Student: The target is a SatD family protein from Micrococcaceae: MLCLTLTLAKNIPDSQAPAFVGQLVESLNWGSDAVGGAGSRFEATGIRQVQGHLASADETVGFILSAARSGMWAVHLTIIPQDAGERSTEQVNEWCRDILCQAVNTGPQALRAPGGVRVVKAQADRLVDSTTALDLGPIESTLQLLCSIERRRSDEGQEAGLMINAGNSQTQTAKALGVSQQAVSARLQAGYWYESRKMAYWLAVQLNQLLIG

The starting minibinder is: MSEKARRIYEAAYRAYRLAMEAKRRGDKEGMRKYLRIASKLRRLLKKHQPGSEGFYTMVFQRMAEAIARA

Predicted complex (target, then binder):
Amino acid sequence: MLCLTLTLAKNIPDSQAPAFVGQLVESLNWGSDAVGGAGSRFEATGIRQVQGHLASADETVGFILSAARSGMWAVHLTIIPQDAGERSTEQVNEWCRDILCQAVNTGPQALRAPGGVRVVKAQADRLVDSTTALDLGPIESTLQLLCSIERRRSDEGQEAGLMINAGNSQTQTAKALGVSQQAVSARLQAGYWYESRKMAYWLAVQLNQLLIG
Amino acid sequence: MSEKARRIYEAAYRAYRLAMEAKRRGDKEGMRKYLRIASKLRRLLKKHQPGSEGFYTMVFQRMAEAIARA
């Protein structure tokens, strides 16, 4: 299971935070229903915090990049490897609840992390980070870099990239946006659109491998 | 968020939903039209409520990516 714990940036006052949390939860659960997946569920775990999971590694990486671009949500990714089948269903459920509770408590640490993202893994009864689980280092560093690129990409670059991602050619995108194809190409290059999306795919593969354990 | 900003937000949200519906029925031109409308409304929202774009950016990015996967 891939668990996300999202913490709202400190510059948003506590008086406004519950509204942001409530709206995010509603919209995230809509997005899960729209994709027709196994159903990711998100819930408020505090006045400034949301916790949940997505059904796939691809969606998880995309979600992290979206949080980074917002500039308002820090992401604490918790990798919970699949059980090897030695424990009862009840024991696995209790273990998962304990790990998720730990992720609630450590989630705010992502606010101080590069790119607004941290990666941890469940190991035995605790969470371990990249200083203990060395296989997390490249994943975390790559996520932090991609989040930084995503956050700094221009609105025009993001607009063009999203049209490409929807299945349009650069020529179709140019026509739809009312600009030249050369402008679309330049926007995509300046924003590292293709490079970022290739690395996001690689990250999803790595996360799936870590889930097997 | 002001009342006007909220109405712009809701219009952008609706545009993304219409883009999804268009893609699901194979209407690629309709999908592109609604994605463009959504982009224009997001820029308008940013003008009307500067500094709050972080709130809705994540929502709209996820909707756009859901459309891409549909």
């Amino acid at each position: 299971m891939l668990c996300l714990t999202l913490t709202l940036a400190k510059n948003i006052p506590d008086s406004q935070a519950p509204a942001f949390v409530g709206q995010l939860v509603e919209s995230l659960n809509w997005g899960s229903d729209a994709v027709g997946g196994a159903g990711s569920r998100f819930e408020a775990t505090g006045i400034r915090q949301v916790q949940g999971h997505l059904a796939s590694a691809d969606e998880t990486v995309g979600f992290i990049l979206s949080a980074a671009r917002s500039g308002m949500w820090a992401v604490h990714l918790t990798i919970i490897p699949q059980d090897a089948g030695e424990r009862s269903t009840e024991q696995v459920n209790e273990w998962c609840r304990d790990i998720l509770c730990q992720a609630v408590n450590t989630g705010p640490q992502a606010l101080r992390a590069p790119g607004g993202v941290r990666v941890v893994k469940a190991q035995a009864d605790r969470l371990v980070d990249s200083t203990t689980a060395l296989d997390l280092g490249p994943i975390e560093s790559t996520l932090q870099l991609l989040c930084s690129i995503e956050r700094r990409r221009s609105d025009e670059g993001q607009e063009a990239g999203l049209m490409i991602n929807a299945g349009n050619s650069q020529t179709q995108t140019a026509k739809a946006l009312g600009v030249s194809q050369q402008a679309v190409s330049a926007r995509l290059q300046a924003g590292y659109w293709y490079e970022s999306r290739k690395m996001a795919y690689w990250l999803a593969v790595q996360l799936n491998q870590l889930l097997i354990g | 968020m002001s009342e006007k900003a909220r109405r712009i937000y809701e219009a952008a949200y609706r545009a993304y939903r219409l883009a999804m519906e268009a893609k699901r029925r194979g209407d690629k031109e309709g999908m592109r039209k609604y994605l463009r409308i959504a982009s224009k409304l997001r820029r308008l929202l940013k003008k009307h409520q500067p500094g709050s774009e972080g709130f809705y950016t994540m929502v709209f990015q996820r909707m756009a990516e859901a459309i891409a996967r549909a």

Tutor: Every structure and effect discussed here is a computed prediction, not a measurement.

Student: What is the predicted effect of mutating the binder from E to T at position 65 and R to N at 69?

Tutor: Decline, and a large one. Both sit in helix 3, where R69 rests against target E59 and E65 only grazes the target. The mutant has no reliable pose, so the cause is unclear. The starting design remains the parent.

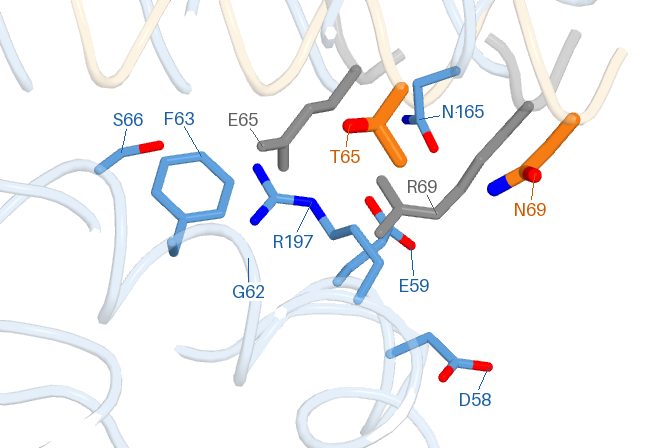
E to T at 65 and R to N at 69 near target E59 and N165, with old side chains gray, new ones orange and target residues blue. Each close-up shows one of several predicted models, with close polar atoms joined by dashes; the discussion ignores those that don't recur across predictions.

Student: Should K to L at 28, R to E at 36, Q to N at 61 and A to G at 68 bind worse than the parent?

Tutor: No, it should bind better, and it becomes the parent. The contacts hardly explain why. Position 28 stays off the target, E36 loses arginine's hydrogen bond to target A176, and the smaller N61 and G68 make lighter contact. Elsewhere, binder K23 gains a hydrogen bond to the target's A166 backbone, while binder R24 loses one to A34.

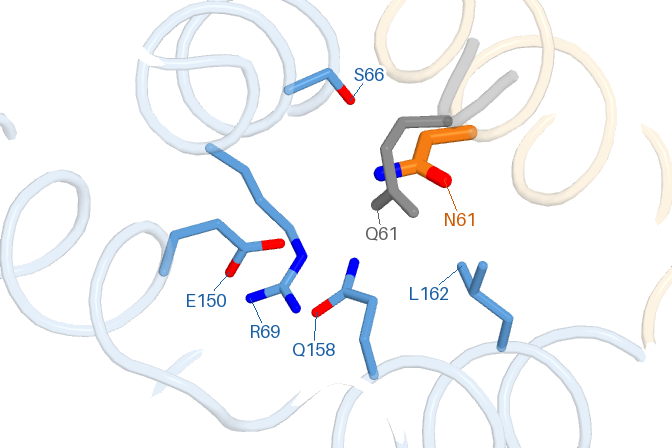
Q to N at 61, near target S66, R69, Q158 and L162.

Student: Do M to R at 20 and S to F at 39 strengthen or weaken the complex?

Tutor: They are predicted to strengthen it, and both carry forward. In helix 1, R20 hydrogen-bonds to the backbone of target A34, where methionine had no steady contact. In helix 2, S39 reached only target E159, while F39 also covers L162, M163 and L177. A large ring plausibly suits that hydrophobic patch, though the mutations share the credit.

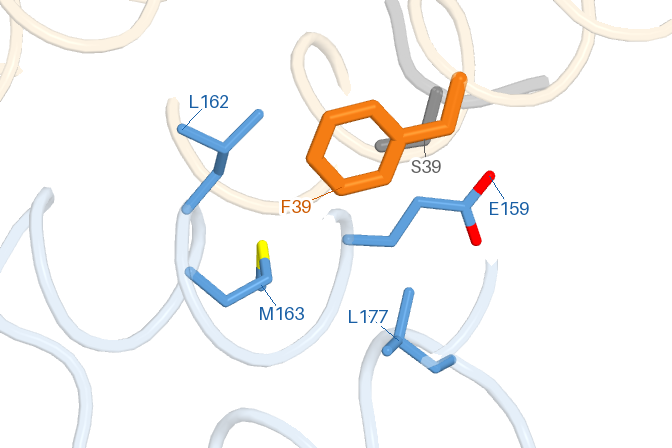
S to F at 39, with target E159, L162, M163 and L177.

Student: What is the net effect of Y to K at 9, M to H at 31, R to Q at 32 and F to I at 39?

Tutor: A large predicted loss in binding, with no dependable pose. In the parent, Y9 only brushes the target, but M31 touches target A166, R32 hydrogen-bonds to target N168, and F39 covers its patch. Disturbing those helix 2 contacts together may be too much.

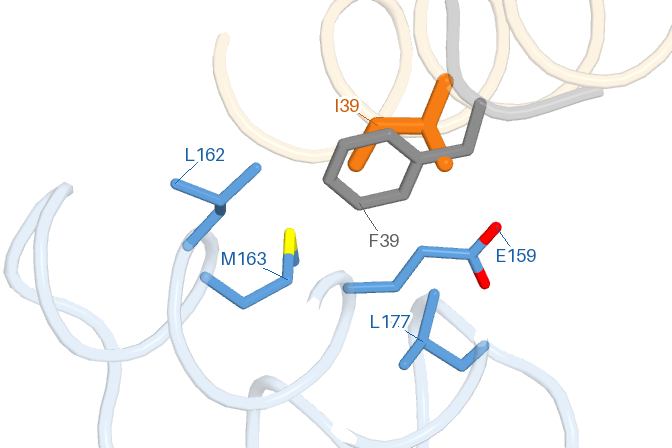
F to I at 39, laid onto the parent's pose beside target E159, L162, M163 and L177.

Student: How do F to V at 39 and R to N at 43 alter recognition?

Tutor: Predicted recognition worsens. V39 reaches only target E159, and neutral N43 gives up arginine's salt bridges to target E156 and E159. Lost hydrophobic cover and lost charge pairing could both contribute.

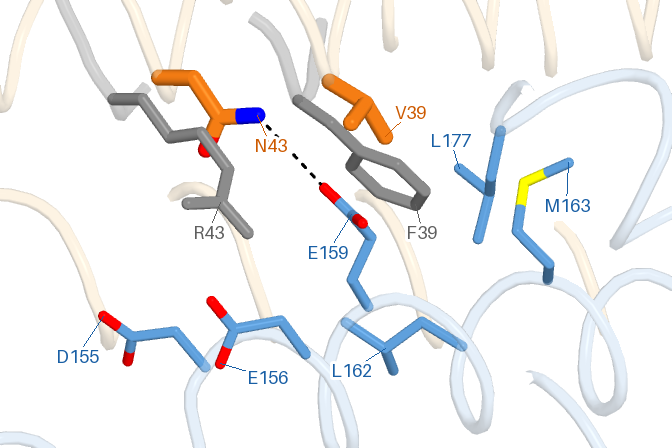
F to V at 39 and R to N at 43, near target E156, E159, L162 and M163.

Student: I need a binder at least as good as the parent. Does N to M at 61, R to K at 62, I to E at 67 and R to K at 69 qualify?

Tutor: No, it is predicted to fall far short. The pose shifts, with M61 barely in contact. K62 leaves target V35 and S40 and pairs with E59, which K69 no longer reaches. Charged E67 loses isoleucine's contact with target A166, a nonpolar side chain that probably suits it poorly.

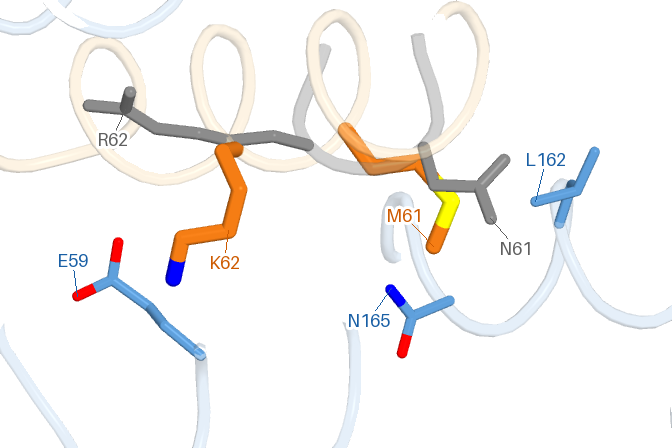
R to K at 62 and N to M at 61, with the old binder laid onto the new pose near target E59, L162 and N165.

Student: What verdict describes R to M at 32 with R to L at 69?

Tutor: Decline, predicted to be steep. M32 still touches target N168 and Q172, but loses the N168 hydrogen bond and the contacts with M163 and A176. L69 cannot form the salt bridge to target E59. Either loss may matter.

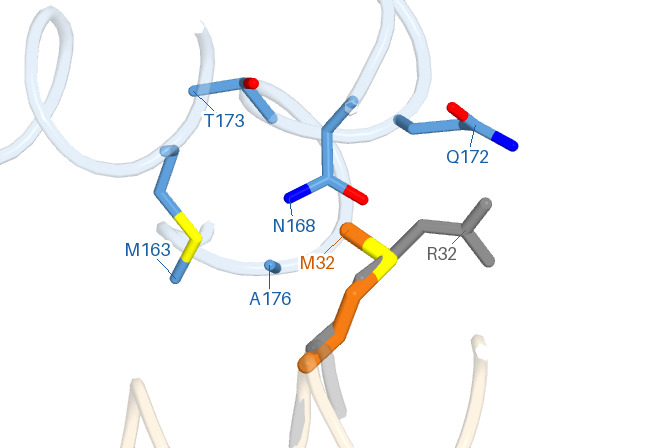
R to M at 32, among target M163, N168, Q172 and A176.

Student: Should R to L at 20, R to L at 62, A to S at 66 and R to H at 69 bind worse?

Tutor: No, it should bind about the same, and the parent stays. L20 loses the hydrogen bond to target A34, but binder S66 supplies one, perhaps compensating. L62 trades a hydrogen bond to target S40 for packing on target F63 and S66. H69 touches target E59 without a salt bridge, so that bridge seems dispensable here.

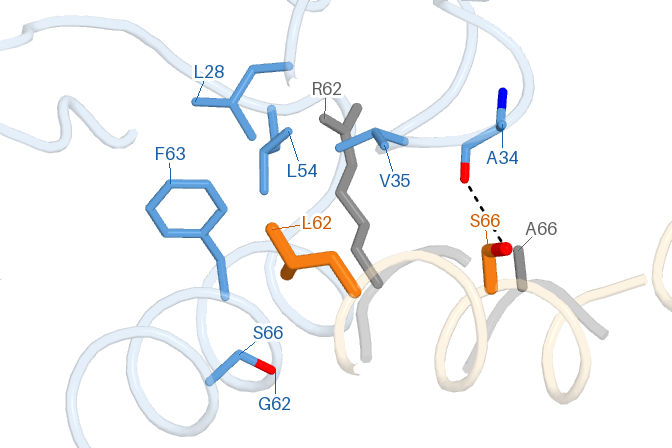
R to L at 62 and A to S at 66, near target A34, V35, F63 and S66.

Student: Do E to R at 36 and M to E at 63 strengthen or weaken the complex?

Tutor: Neither, by prediction, so they are not kept. R36 regains its hydrogen bond to the target's A176 backbone, while E63 gives up methionine's packing on target A34 and V35. The changes may cancel, or both may matter little.

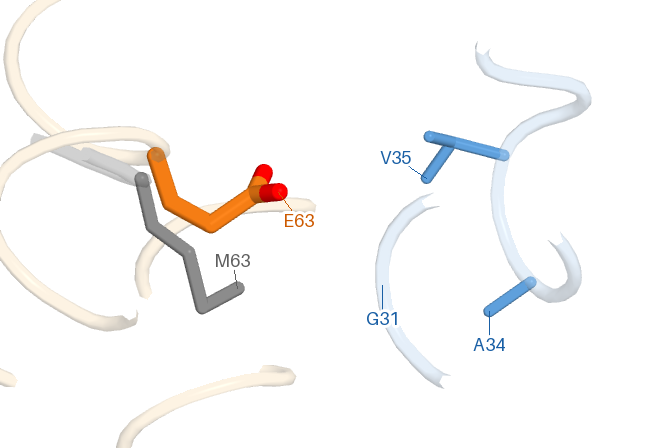
M to E at 63, near target G31, A34 and V35.

Student: What is the net effect of F to S at 39, R to P at 62, E to K at 65 and G to A at 68?

Tutor: A net loss in predicted binding, in a different pose. S39, K65 and A68 have no steady contact, and P62 leaves target V35 and S40. Proline may distort helix 3, and the phenylalanine's packing is gone too.

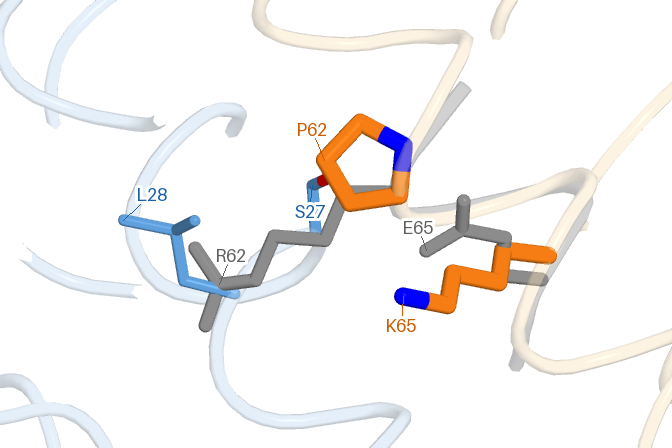
R to P at 62 and E to K at 65, with the old binder laid onto the new pose near target S27 and L28.

Student: How do R to K at 43 and F to T at 55 alter recognition?

Tutor: Predicted recognition is about unchanged, and the parent stays. K43 keeps the salt bridge to target E159 but not E156. T55 still touches target Q23 but loses F20. A positive charge may suffice at 43, and the ring at 55 seems optional.

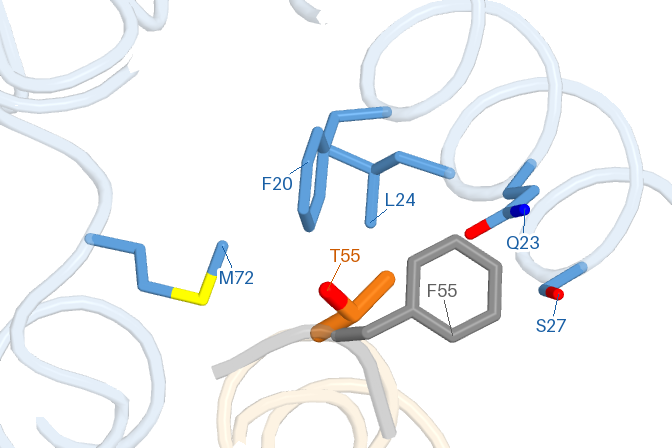
F to T at 55, near target F20 and Q23.

Student: Does R to Y at 32, F to Y at 55, N to R at 61 and E to I at 65 at least match the parent?

Tutor: No, it is predicted to fall well below it, with no trustworthy pose. R32's hydrogen bond to target N168 is again at stake, but the changes at 55, 61 and 65 prevent singling it out.

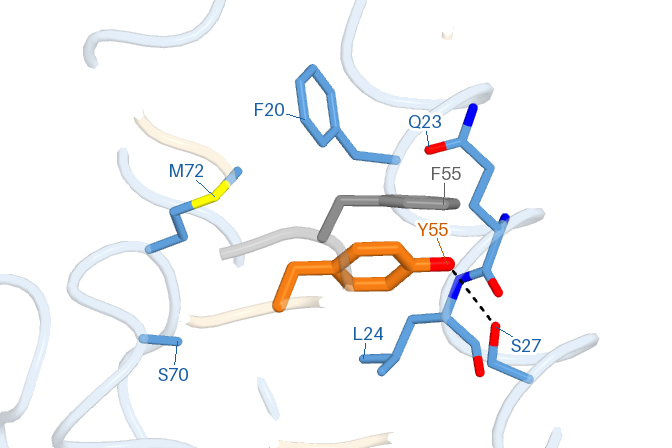
F to Y at 55, near target F20, Q23 and M72.

Student: What is predicted for F to S at 39 with N to Q at 61?

Tutor: Decline. The longer Q61 gains hydrogen bonds to target E150 and Q158, but S39 loses L162, M163 and L177. The new polar contacts apparently cannot make up for uncovering that patch.

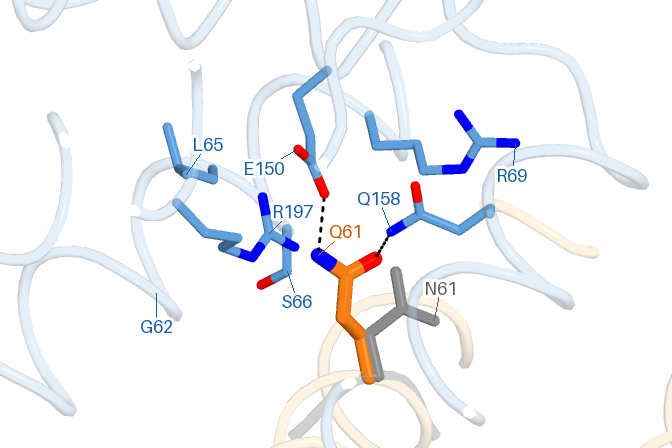
N to Q at 61, near target S66, E150 and Q158.

Student: Should R to I at 32, K to Q at 46, M to F at 58 and R to M at 62 bind worse?

Tutor: Yes, it should bind far worse, and no credible pose emerges. The mutations remove the polar groups of R32 and R62 and the charge pairing K46 with target D155. They also enlarge M58, which nestles among target L24, F63, A67 and W73. Their effects cannot be separated.

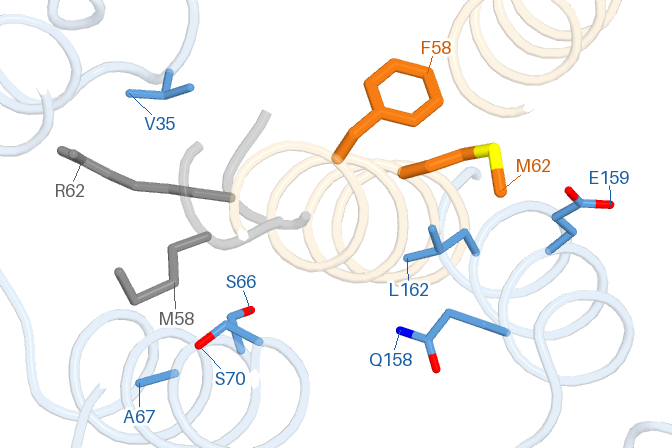
M to F at 58 and R to M at 62, laid onto the parent's pose near target V35, S66 and A67.

Student: Do M to F at 58 and A to K at 64 strengthen or weaken the complex?

Tutor: They are predicted to weaken it greatly, which the contacts do not readily explain. F58 keeps methionine's neighbours and adds target L6, while K64 still touches target L162. Perhaps the rigid ring fits poorly, or lysine's charge is unwelcome beside leucine.

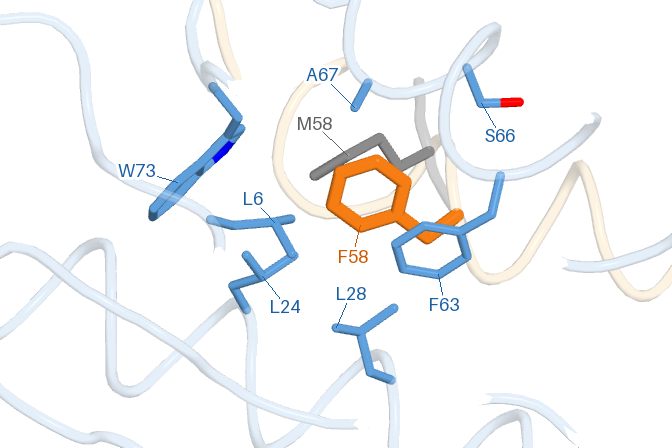
M to F at 58, among target L6, L24, F63, A67 and W73.

Student: Which design is best overall?

Tutor: The parent carrying L28, E36, N61 and G68, plus R20 and F39. It has a confident modelled interface and is predicted to bind far better than the start: MSEKARRIYEAAYRAYRLAREAKRRGDLEGMRKYLEIAFKLRRLLKKHQPGSEGFYTMVFNRMAEAIGRA

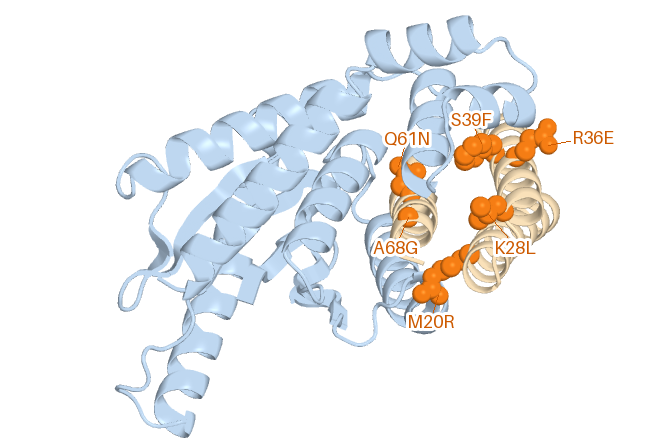
The final complex, target pale blue and binder pale orange, with side chains that differ from the start as orange spheres.

Student: What does this target want from a binder?

Tutor: On helix 2, the predictions favor a large hydrophobic ring at 39 over target L162, M163 and L177, arginine at 32 reaching target N168, and positive charges at 43 and 46 facing the target's acidic D155, E156 and E159. On helix 3, they favor flexible methionine at 58 beside target F63 and W73, with nonpolar residues at 64 and 67. Positions 20, 36, 55 and 63 look more forgiving, and L62 and H69 are tolerated together.

They argue against shrinking F39, replacing R32, phenylalanine at 58, proline at 62, and charges at 64 or 67. Each warning is tentative, because these mutations always come with others.